This site poses a problem of mixed charge. On a largely helical face of LexA, the SOS-response transcriptional repressor from Plesiocystis pacifica, arginines lie among acidic side chains, with only a small patch of leucine and valine for a binder to bury. The binder is an antibody Fv. Every effect on binding described here is read from computed models of the complex, and neither structures nor outcomes are measured.

Target sequence: MNAMDQLKQCRPLTARQARVLELIQVMTTERGYPPTRRELRDRLGLKSTTSVQEYLKALQAKGRIQLDAKVGRGIRIMGLLYLEK

Starting design: VH: DVQLQESGPSLVKPSQTLSLTCSVTGDSITIGYLSWIRKFPGNRLEYMGYVFLSGFAYYNPSLKSRISITRDTSKNQYYLDLNSVTTEDTATYYCANFSFNYWGQGTLVTVSA VL: DIVLTQSPATLSVTPGNSVSLSCRASQSVSRYLHWYQQKSHESPRLLIKFASQLASGIPSRFSGSGSGTDFTLSINSVETEDFGMYFCQQSYRDPFTFGGGTKLEIK

Co-folded model of the target and the binder:
Amino acid sequence: MNAMDQLKQCRPLTARQARVLELIQVMTTERGYPPTRRELRDRLGLKSTTSVQEYLKALQAKGRIQLDAKVGRGIRIMGLLYLEK
Amino acid sequence: DVQLQESGPSLVKPSQTLSLTCSVTGDSITIGYLSWIRKFPGNRLEYMGYVFLSGFAYYNPSLKSRISITRDTSKNQYYLDLNSVTTEDTATYYCANFSFNYWGQGTLVTVSA
Amino acid sequence: DIVLTQSPATLSVTPGNSVSLSCRASQSVSRYLHWYQQKSHESPRLLIKFASQLASGIPSRFSGSGSGTDFTLSINSVETEDFGMYFCQQSYRDPFTFGGGTKLEIK
């Protein structure tokens, strides 16, 4: 990964992106596994999973998550957010 | 153990701002987000909103123009401000952690002229 | 908003008997339905999370079932400390909402 790609991954999140990331963390902590795209859509009150996927792509591009498209619960957070033990 | 405690005035006049504090003590582990909930006379509960430790907040759309939820992580305190109150805002106000297994004791706020 | 309707509004029971409380959602909330007990002058106490999981420290005489729109809280062999209000709450969609409550009282 070159320096420009690393700089892209350091960029700050928008407020909407930050809400999605923190919700993924909270939902994962509560359940012991990450949410599906449908569960995120419904929690956020969005009309489609396409909107959710746009947030997830942005979070991955900014280095905050990794996505496994072959797994329904394939969201992995790439760093610690503050969590209840 | 985590302990939550609400504090603030018990009486607020109409059109003023209701301001409450939730103080978090005990275990050094902090919570994911803190929620504010209120219980009206007649046992109706309303979820008001939450704030993440990052400072991002979500507000119930029914309150969006009047509500602010903030925090001071260095003091382990969370704040509720509700602007332009009416007598319909008379309720017992609670704070709770994100999984709702810890609640404050609740504080009754009466809005009266 | 998702409306949760609890029934009955009041339930009278003799200690030692068993009861079931109903919560119905206006649209599916999957399993993201939770139950609370609230006694007079106390804060809500989490009993059941995610429809059927017993919360920490809650006696096993409490149980929950259901998914989607229809949920039940069951109390086997009601004890005198169980009297009070019971609320359901959904965490499926923001904003979270609560049911109107069921009052459990001594017969």

Numbering is sequential along each chain. Binder residues are marked HC (heavy chain) or LC (light chain), and unmarked residues belong to LexA.

At the start, CDR-H2 lies along one helix: HC F52 covers R19, E22 and L23, HC S54 hydrogen-bonds to E22, and HC F56 meets A15 and R19. HC Y33 and HC F98 rest against V26. LC F50 covers E30 and R31, LC Y32 bonds to R31 and E39, and CDR-L3 engages D42 and R43. This is the initial working design, and each new design is built on and compared with the working design of the moment.

Against the working design, HC L53P/F56Y with LC Y92H likely wins on binding. HC Y56 keeps the ring contact with A15 and R19, and HC P53 only grazes E22, as the leucine does. LC H92 still lies against D42 but gives up the tyrosine's hydrogen bond to it and a backbone bond to R43. Elsewhere, HC Y50 gains a hydrogen bond to R19, which may help, though no single edit can be credited. All three carry forward.

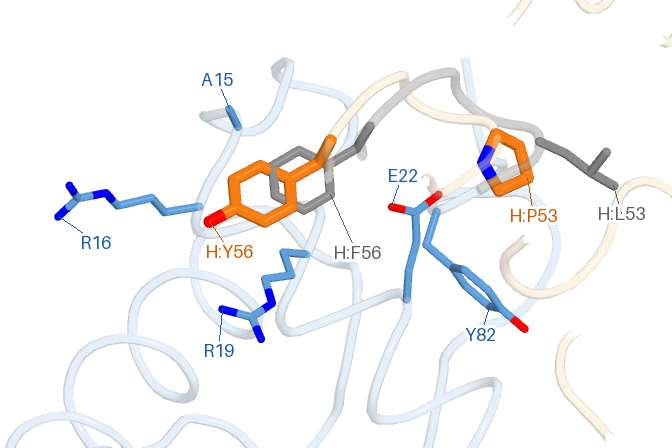
HC F56Y and L53P near LexA A15, R19 and E22, with old side chains gray, new ones orange and target residues blue. The close-ups each come from a single predicted structure, whose polar contacts are dashed; the description keeps to bonds found in a majority of the models.

Our model suggests that HC F52N/P53R/Y58V greatly hinders recognition of the target. In the working design, HC F52 covers E22, L23 and V26, and HC Y58 lies against R19. The variant cannot be placed reliably on LexA. Trading both rings for smaller side chains plausibly uncovers the nonpolar patch and the arginine's stem. The edits are dropped.

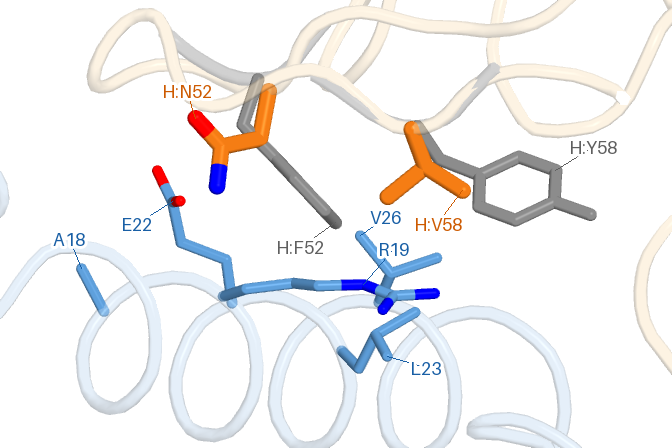
HC F52N and Y58V, laid onto the earlier pose, near LexA R19, E22, L23 and V26.

If the binder takes on LC R93W, its engagement with the target will likely be severely impaired. LC R93 forms a salt bridge with D42, which a neutral indole cannot reproduce, and no dependable arrangement of the complex emerges. In this setting the charge pair may matter, or the bulky ring may fit poorly. The working design stays as it is.

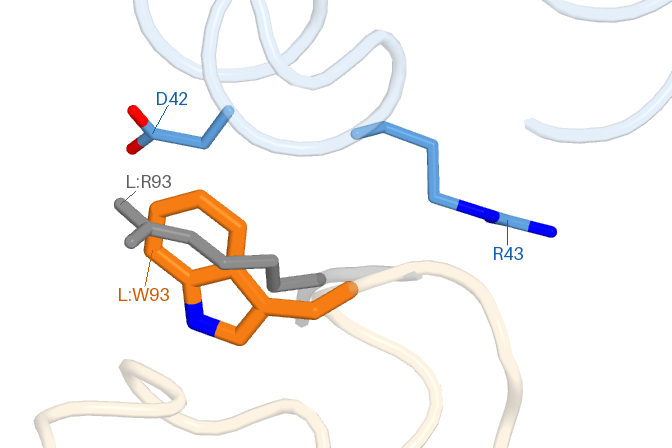
LC R93W beside LexA D42 and R43.

HC S99R likely ties with the working design on binding. The serine in CDR-H3 only brushes E30. The longer arginine reaches T29, E30 and E84, but just as lightly and without forming a salt bridge. A positive charge merely near acidic residues seems to add little, and the serine stays.

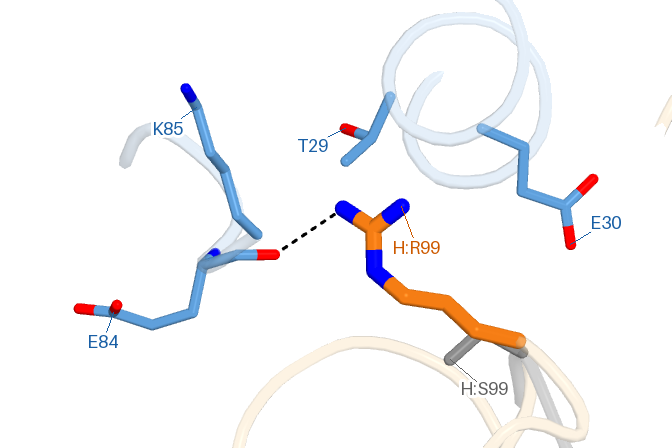
HC S99R near LexA T29, E30 and E84.

Modelling suggests that HC Y56R/F98E/S99F strongly hinders recognition of LexA. The edits remove the HC Y56 ring from A15 and R19, and the HC F98 ring from V26 and E30. The variant has no trustworthy placement, but on the old geometry it would put arginine near R19 and glutamate near E30, so repulsion is a reasonable suspect. None is kept.

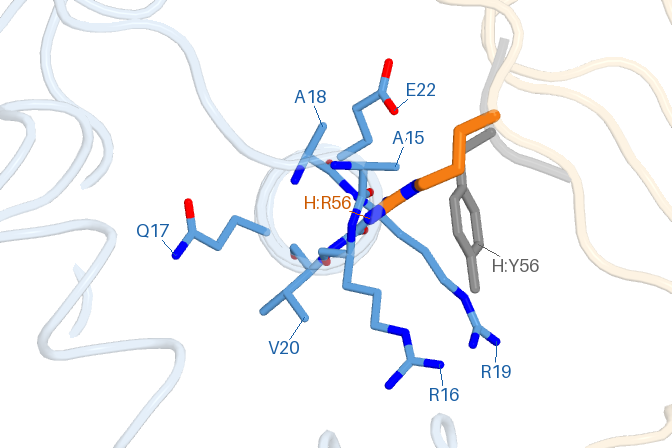
HC Y56R, laid onto the earlier pose, near LexA A15, R19 and E22.

With HC I31W/Y58G and LC F50D, engagement will likely be much weaker. HC I31 makes only a glancing contact with Q25, whereas HC Y58 lies against R19 and LC F50 covers E30 and R31. The model finds no convincing fit for the variant. Glycine and aspartate cannot replace those broad ring surfaces, which may explain the loss. The edits are discarded.

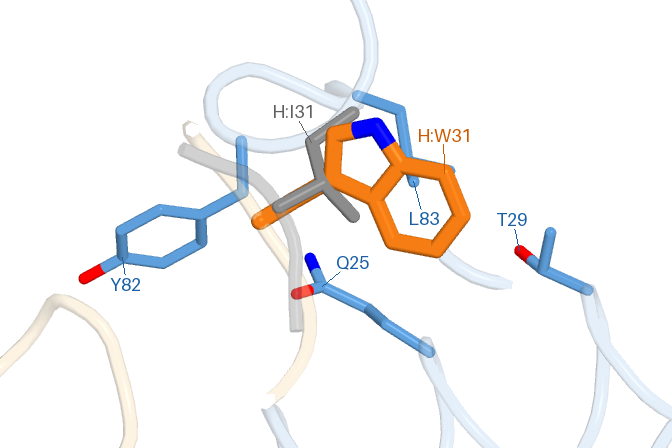
HC I31W near LexA Q25, T29 and Y82.

Compared with the working design, HC F98S with LC Q53T/R93W likely wins on binding. HC S98 leaves V26 and only skims T29 and E30. LC W93 lies against D42 in place of the salt bridge, and LC position 53 has no stable contact before or after. The binder shifts: HC Y33 now bonds to E30, LC Y32 bonds to LexA Y33, and LC H92 reaches E39. Lost are the HC Y50 and LC D94 links to R19 and the HC Y56 contact with A15.

Since LC R93W alone is predicted to be very harmful, its effect appears to depend on its partners. Perhaps the smaller HC S98 allows a pose that accommodates the indole. All three edits enter the working design.

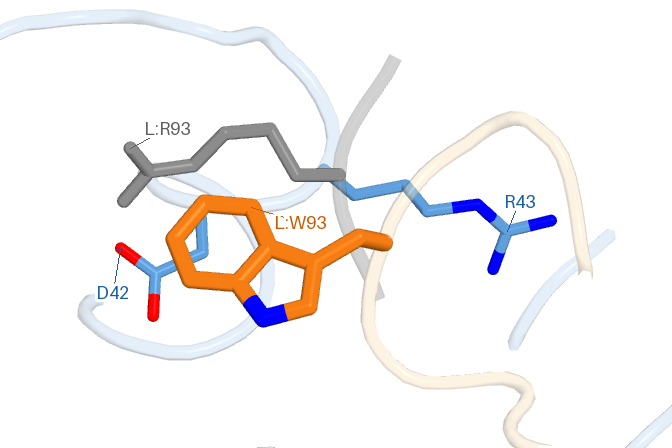
LC R93W next to LexA D42 and R43.

Our model suggests that HC I29D with LC R31E/Y32F badly hinders recognition. LC Y32 hydrogen-bonds to LexA R31, Y33, E39 and R73, and phenylalanine lacks the hydroxyl for that network. LC R31 bonds to LexA Y33 but sits near the like-charged R73. Any relief from reversing its charge does not rescue the variant, whose position is unresolved. HC I29 has no lasting target contact, so any effect there is probably indirect. Nothing carries forward.

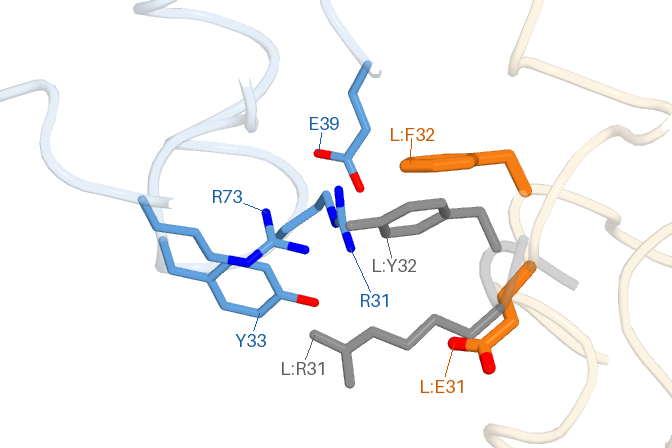
LC Y32F and R31E among LexA R31, Y33, E39 and R73.

If the binder takes on HC Y33I with LC Y32F/H92G, its engagement will likely be heavily impaired. HC Y33 covers V26 and bonds to E30, LC Y32 holds its polar network, and LC H92 lies against E39 and bonds to D42. None of the new side chains can hydrogen-bond, a plausible reason why no reliable complex is predicted. The working design is unchanged.

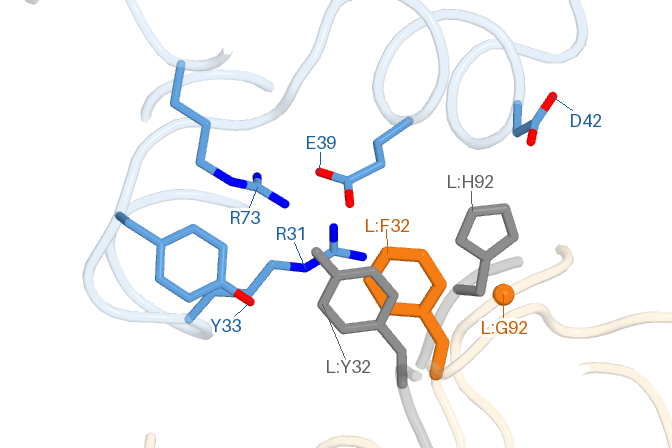
LC Y32F and H92G, laid onto the earlier pose, near LexA R31, E39 and D42.

HC Y33R/S98D with LC H92R likely loses on binding by a wide margin. Arginines look complementary to E30 and D42, but they replace compact rings that already fit against these acids and bond to them. HC D98 would also bring a negative charge to where the serine skims E30. With no credible pose, these explanations remain tentative, and the edits are set aside.

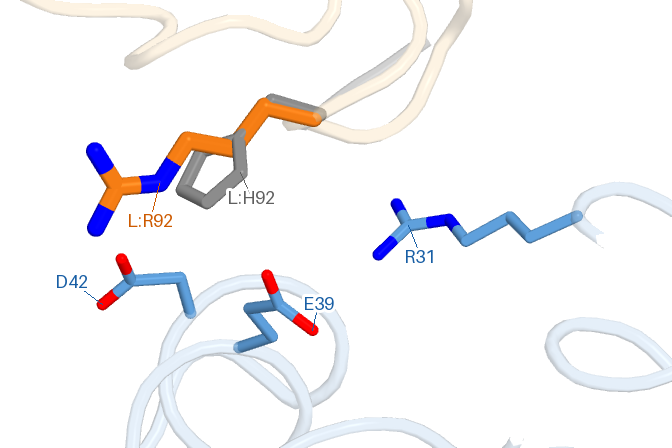
LC H92R, laid onto the earlier pose, near LexA R31, E39 and D42.

The model indicates that HC Y56R with LC Y32H/F50D greatly hinders recognition. HC R56 forms a salt bridge with E22 but loses the tyrosine's contact with R19 and V26. The shorter LC H32 keeps the bonds to R31 and E39 but not those to LexA Y33 and R73. LC D50 hardly reaches R31, which the phenylalanine covers. Although LC D94 also regains its bridge to R19, the new charge pairs apparently fail to repay the lost ring contacts and hydrogen bonds. The edits are not adopted.

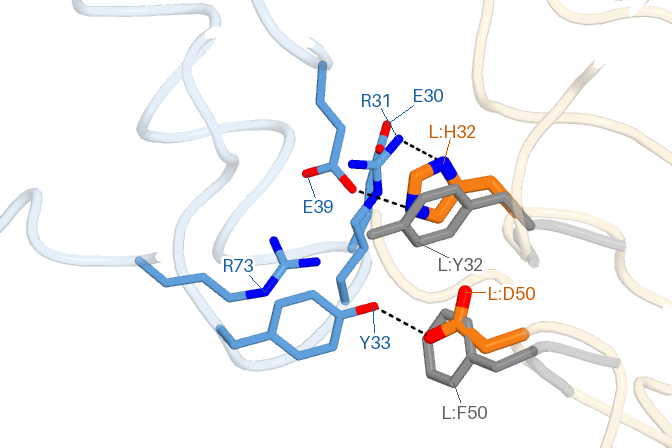
LC Y32H and F50D near LexA E30, R31, Y33, E39 and R73.

With HC Y33V/F52Y and LC Y32R, engagement will likely fall sharply. Valine cannot match the HC Y33 bond to E30, and HC Y52 adds a hydroxyl to a ring that now sits against Q25, V26 and T29. LC R32 would bring positive charge toward LexA R31 and R73. Any of these could explain why the variant has no well-defined placement, and none is retained.

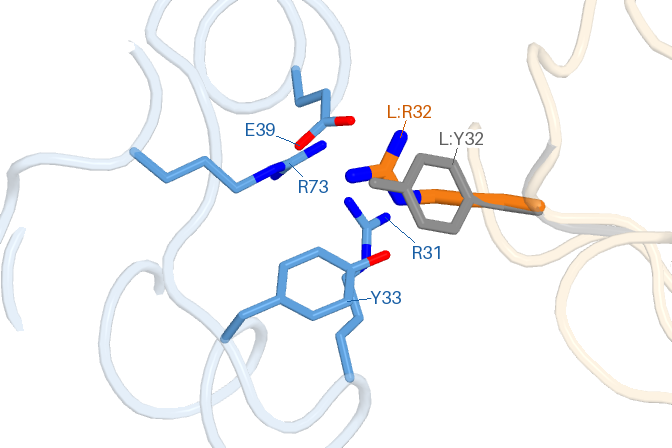
LC Y32R, laid onto the earlier pose, among LexA R31, Y33, E39 and R73.

Against the working design, HC F100L likely wins on binding. Neither side chain makes a persistent contact with LexA, but the neighbours change. HC S98 now hydrogen-bonds to E30, and HC S99 rests against that glutamate and bonds to it through its backbone, while HC Y33 releases its own bond to E30. The smaller leucine may let CDR-H3 settle around the carboxylate. This edit joins the working design.

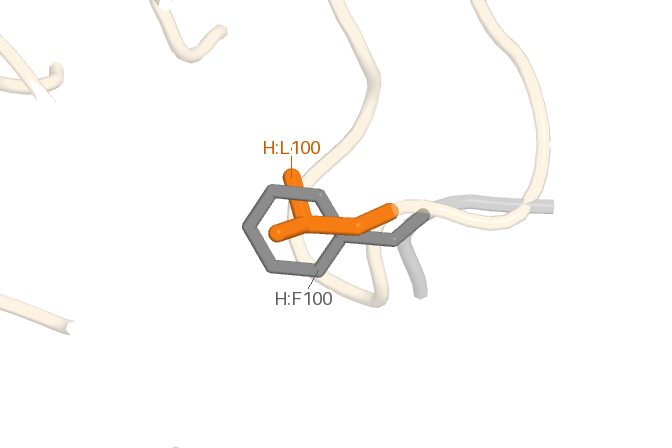
HC F100L, with the old binder laid onto the new pose and no LexA residue close enough to be drawn.

Our model suggests that HC G32E with LC Y32H/H92D strongly hinders recognition. HC G32 just grazes V26, and a glutamate adds bulk and charge near that nonpolar residue. LC H32 shortens the ring that links LexA R31, Y33 and E39, while LC D92 would face the acids E39 and D42. Repulsion may contribute to the lack of a dependable pose. The edits are dropped.

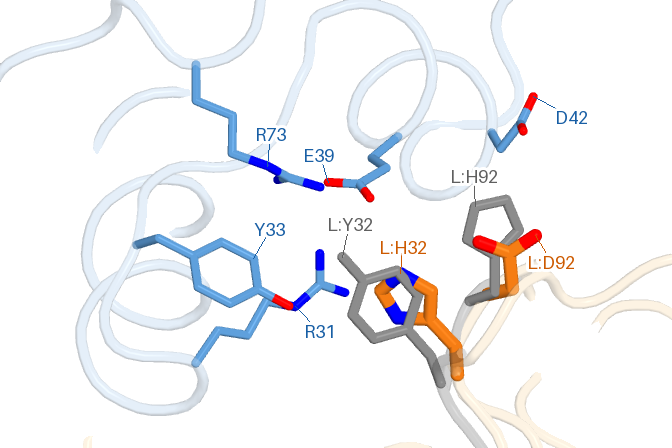
LC Y32H and H92D, laid onto the earlier pose, near LexA R31, E39 and D42.

If the binder takes on HC S98F with LC Y32F/H92L, its engagement will likely be greatly impaired. Each edit swaps a hydrogen-bonding side chain for a hydrocarbon: HC S98 at E30, LC Y32 at R31 and E39, and LC H92 at D42. Covering charged groups without giving them partners is usually costly, which may be why no convincing complex results. The working design stands.

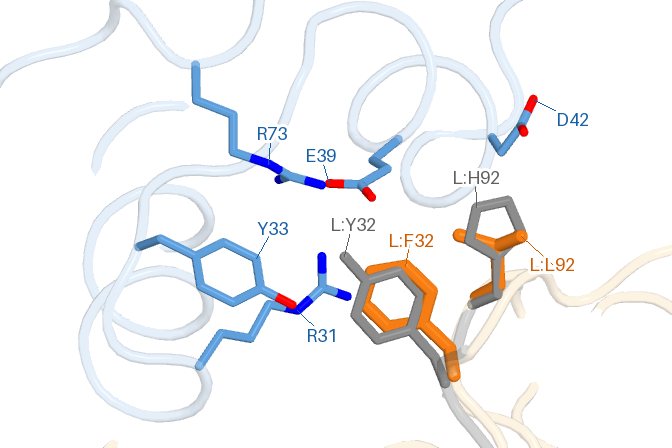
LC Y32F and H92L, laid onto the earlier pose, near LexA R31, E39 and D42.

HC G32D/S54Y/Y56R likely loses heavily on binding. HC D32 would put a charge near V26, HC Y54 replaces the small serine that bonds to E22, and HC R56 replaces the ring against R19 with a like charge. The variant's position is uncertain, so crowding and repulsion are only inferred. None of the edits is kept.

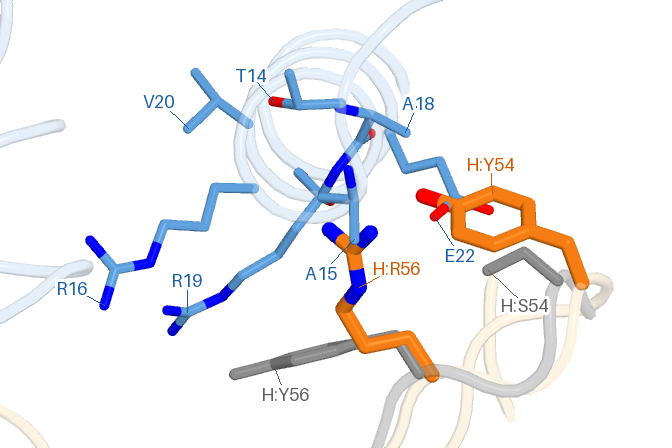
HC Y56R and S54Y, laid onto the earlier pose, near LexA A15, R19 and E22.

Modelling suggests that HC S98Y with LC F50Y/H92N greatly hinders recognition. All the new side chains can hydrogen-bond, yet the binder finds no reliable seat. HC Y98 may be too long to reproduce the serine's bond to E30, and LC N92 offers less surface to E39 and D42 than histidine. LC Y50 adds a hydroxyl to the ring covering E30 and R31, with unknown effect. These edits are also left out.

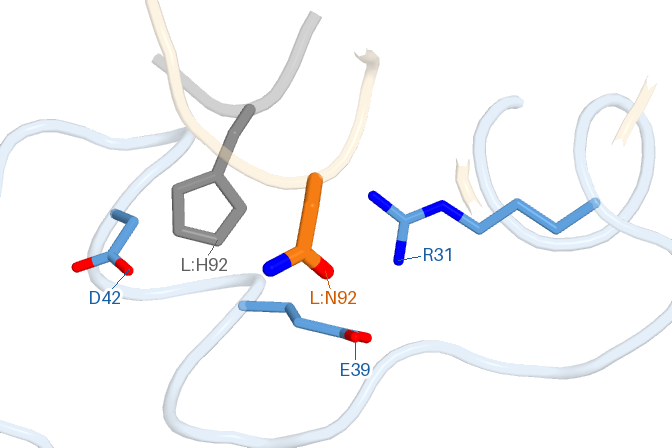
LC H92N near LexA R31, E39 and D42.

The best design overall carries HC L53P/F56Y/F98S/F100L and LC Q53T/Y92H/R93W. It is predicted to bind far better than the starting design, with moderate confidence in the modelled interface.

Final design: VH: DVQLQESGPSLVKPSQTLSLTCSVTGDSITIGYLSWIRKFPGNRLEYMGYVFPSGYAYYNPSLKSRISITRDTSKNQYYLDLNSVTTEDTATYYCANSSLNYWGQGTLVTVSA VL: DIVLTQSPATLSVTPGNSVSLSCRASQSVSRYLHWYQQKSHESPRLLIKFASTLASGIPSRFSGSGSGTDFTLSINSVETEDFGMYFCQQSHWDPFTFGGGTKLEIK

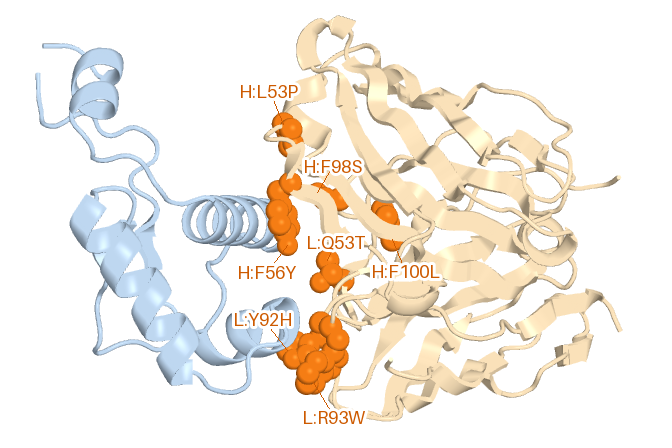
The whole final complex, with LexA pale blue, the binder pale orange and side chains that differ from the start as orange spheres.

The predictions favor a binder that meets this charged surface mainly with rings and neutral hydrogen-bonding groups. On the heavy chain, that means aromatics at HC 33, 52 and 56 over V26, L23 and R19, and serine at HC 54 for E22. Serines at HC 98 and 99 hold E30, helped indirectly by leucine at HC 100. On the light chain, the favored set is tyrosine at LC 32 between R31 and E39, phenylalanine at LC 50 over E30 and R31, and histidine at LC 92 against E39 and D42. LC D94 and LC F96, both unedited, hold R43. Tryptophan at LC 93 is favored only together with its accompanying edits.

The predictions disfavor trading contact rings for charged side chains, stripping hydrogen-bonding groups from LC 32 and LC 92, and placing acids near V26, E30 or D42. Most of these warnings come from combined edits, so they describe patterns more firmly than the cost of any one substitution.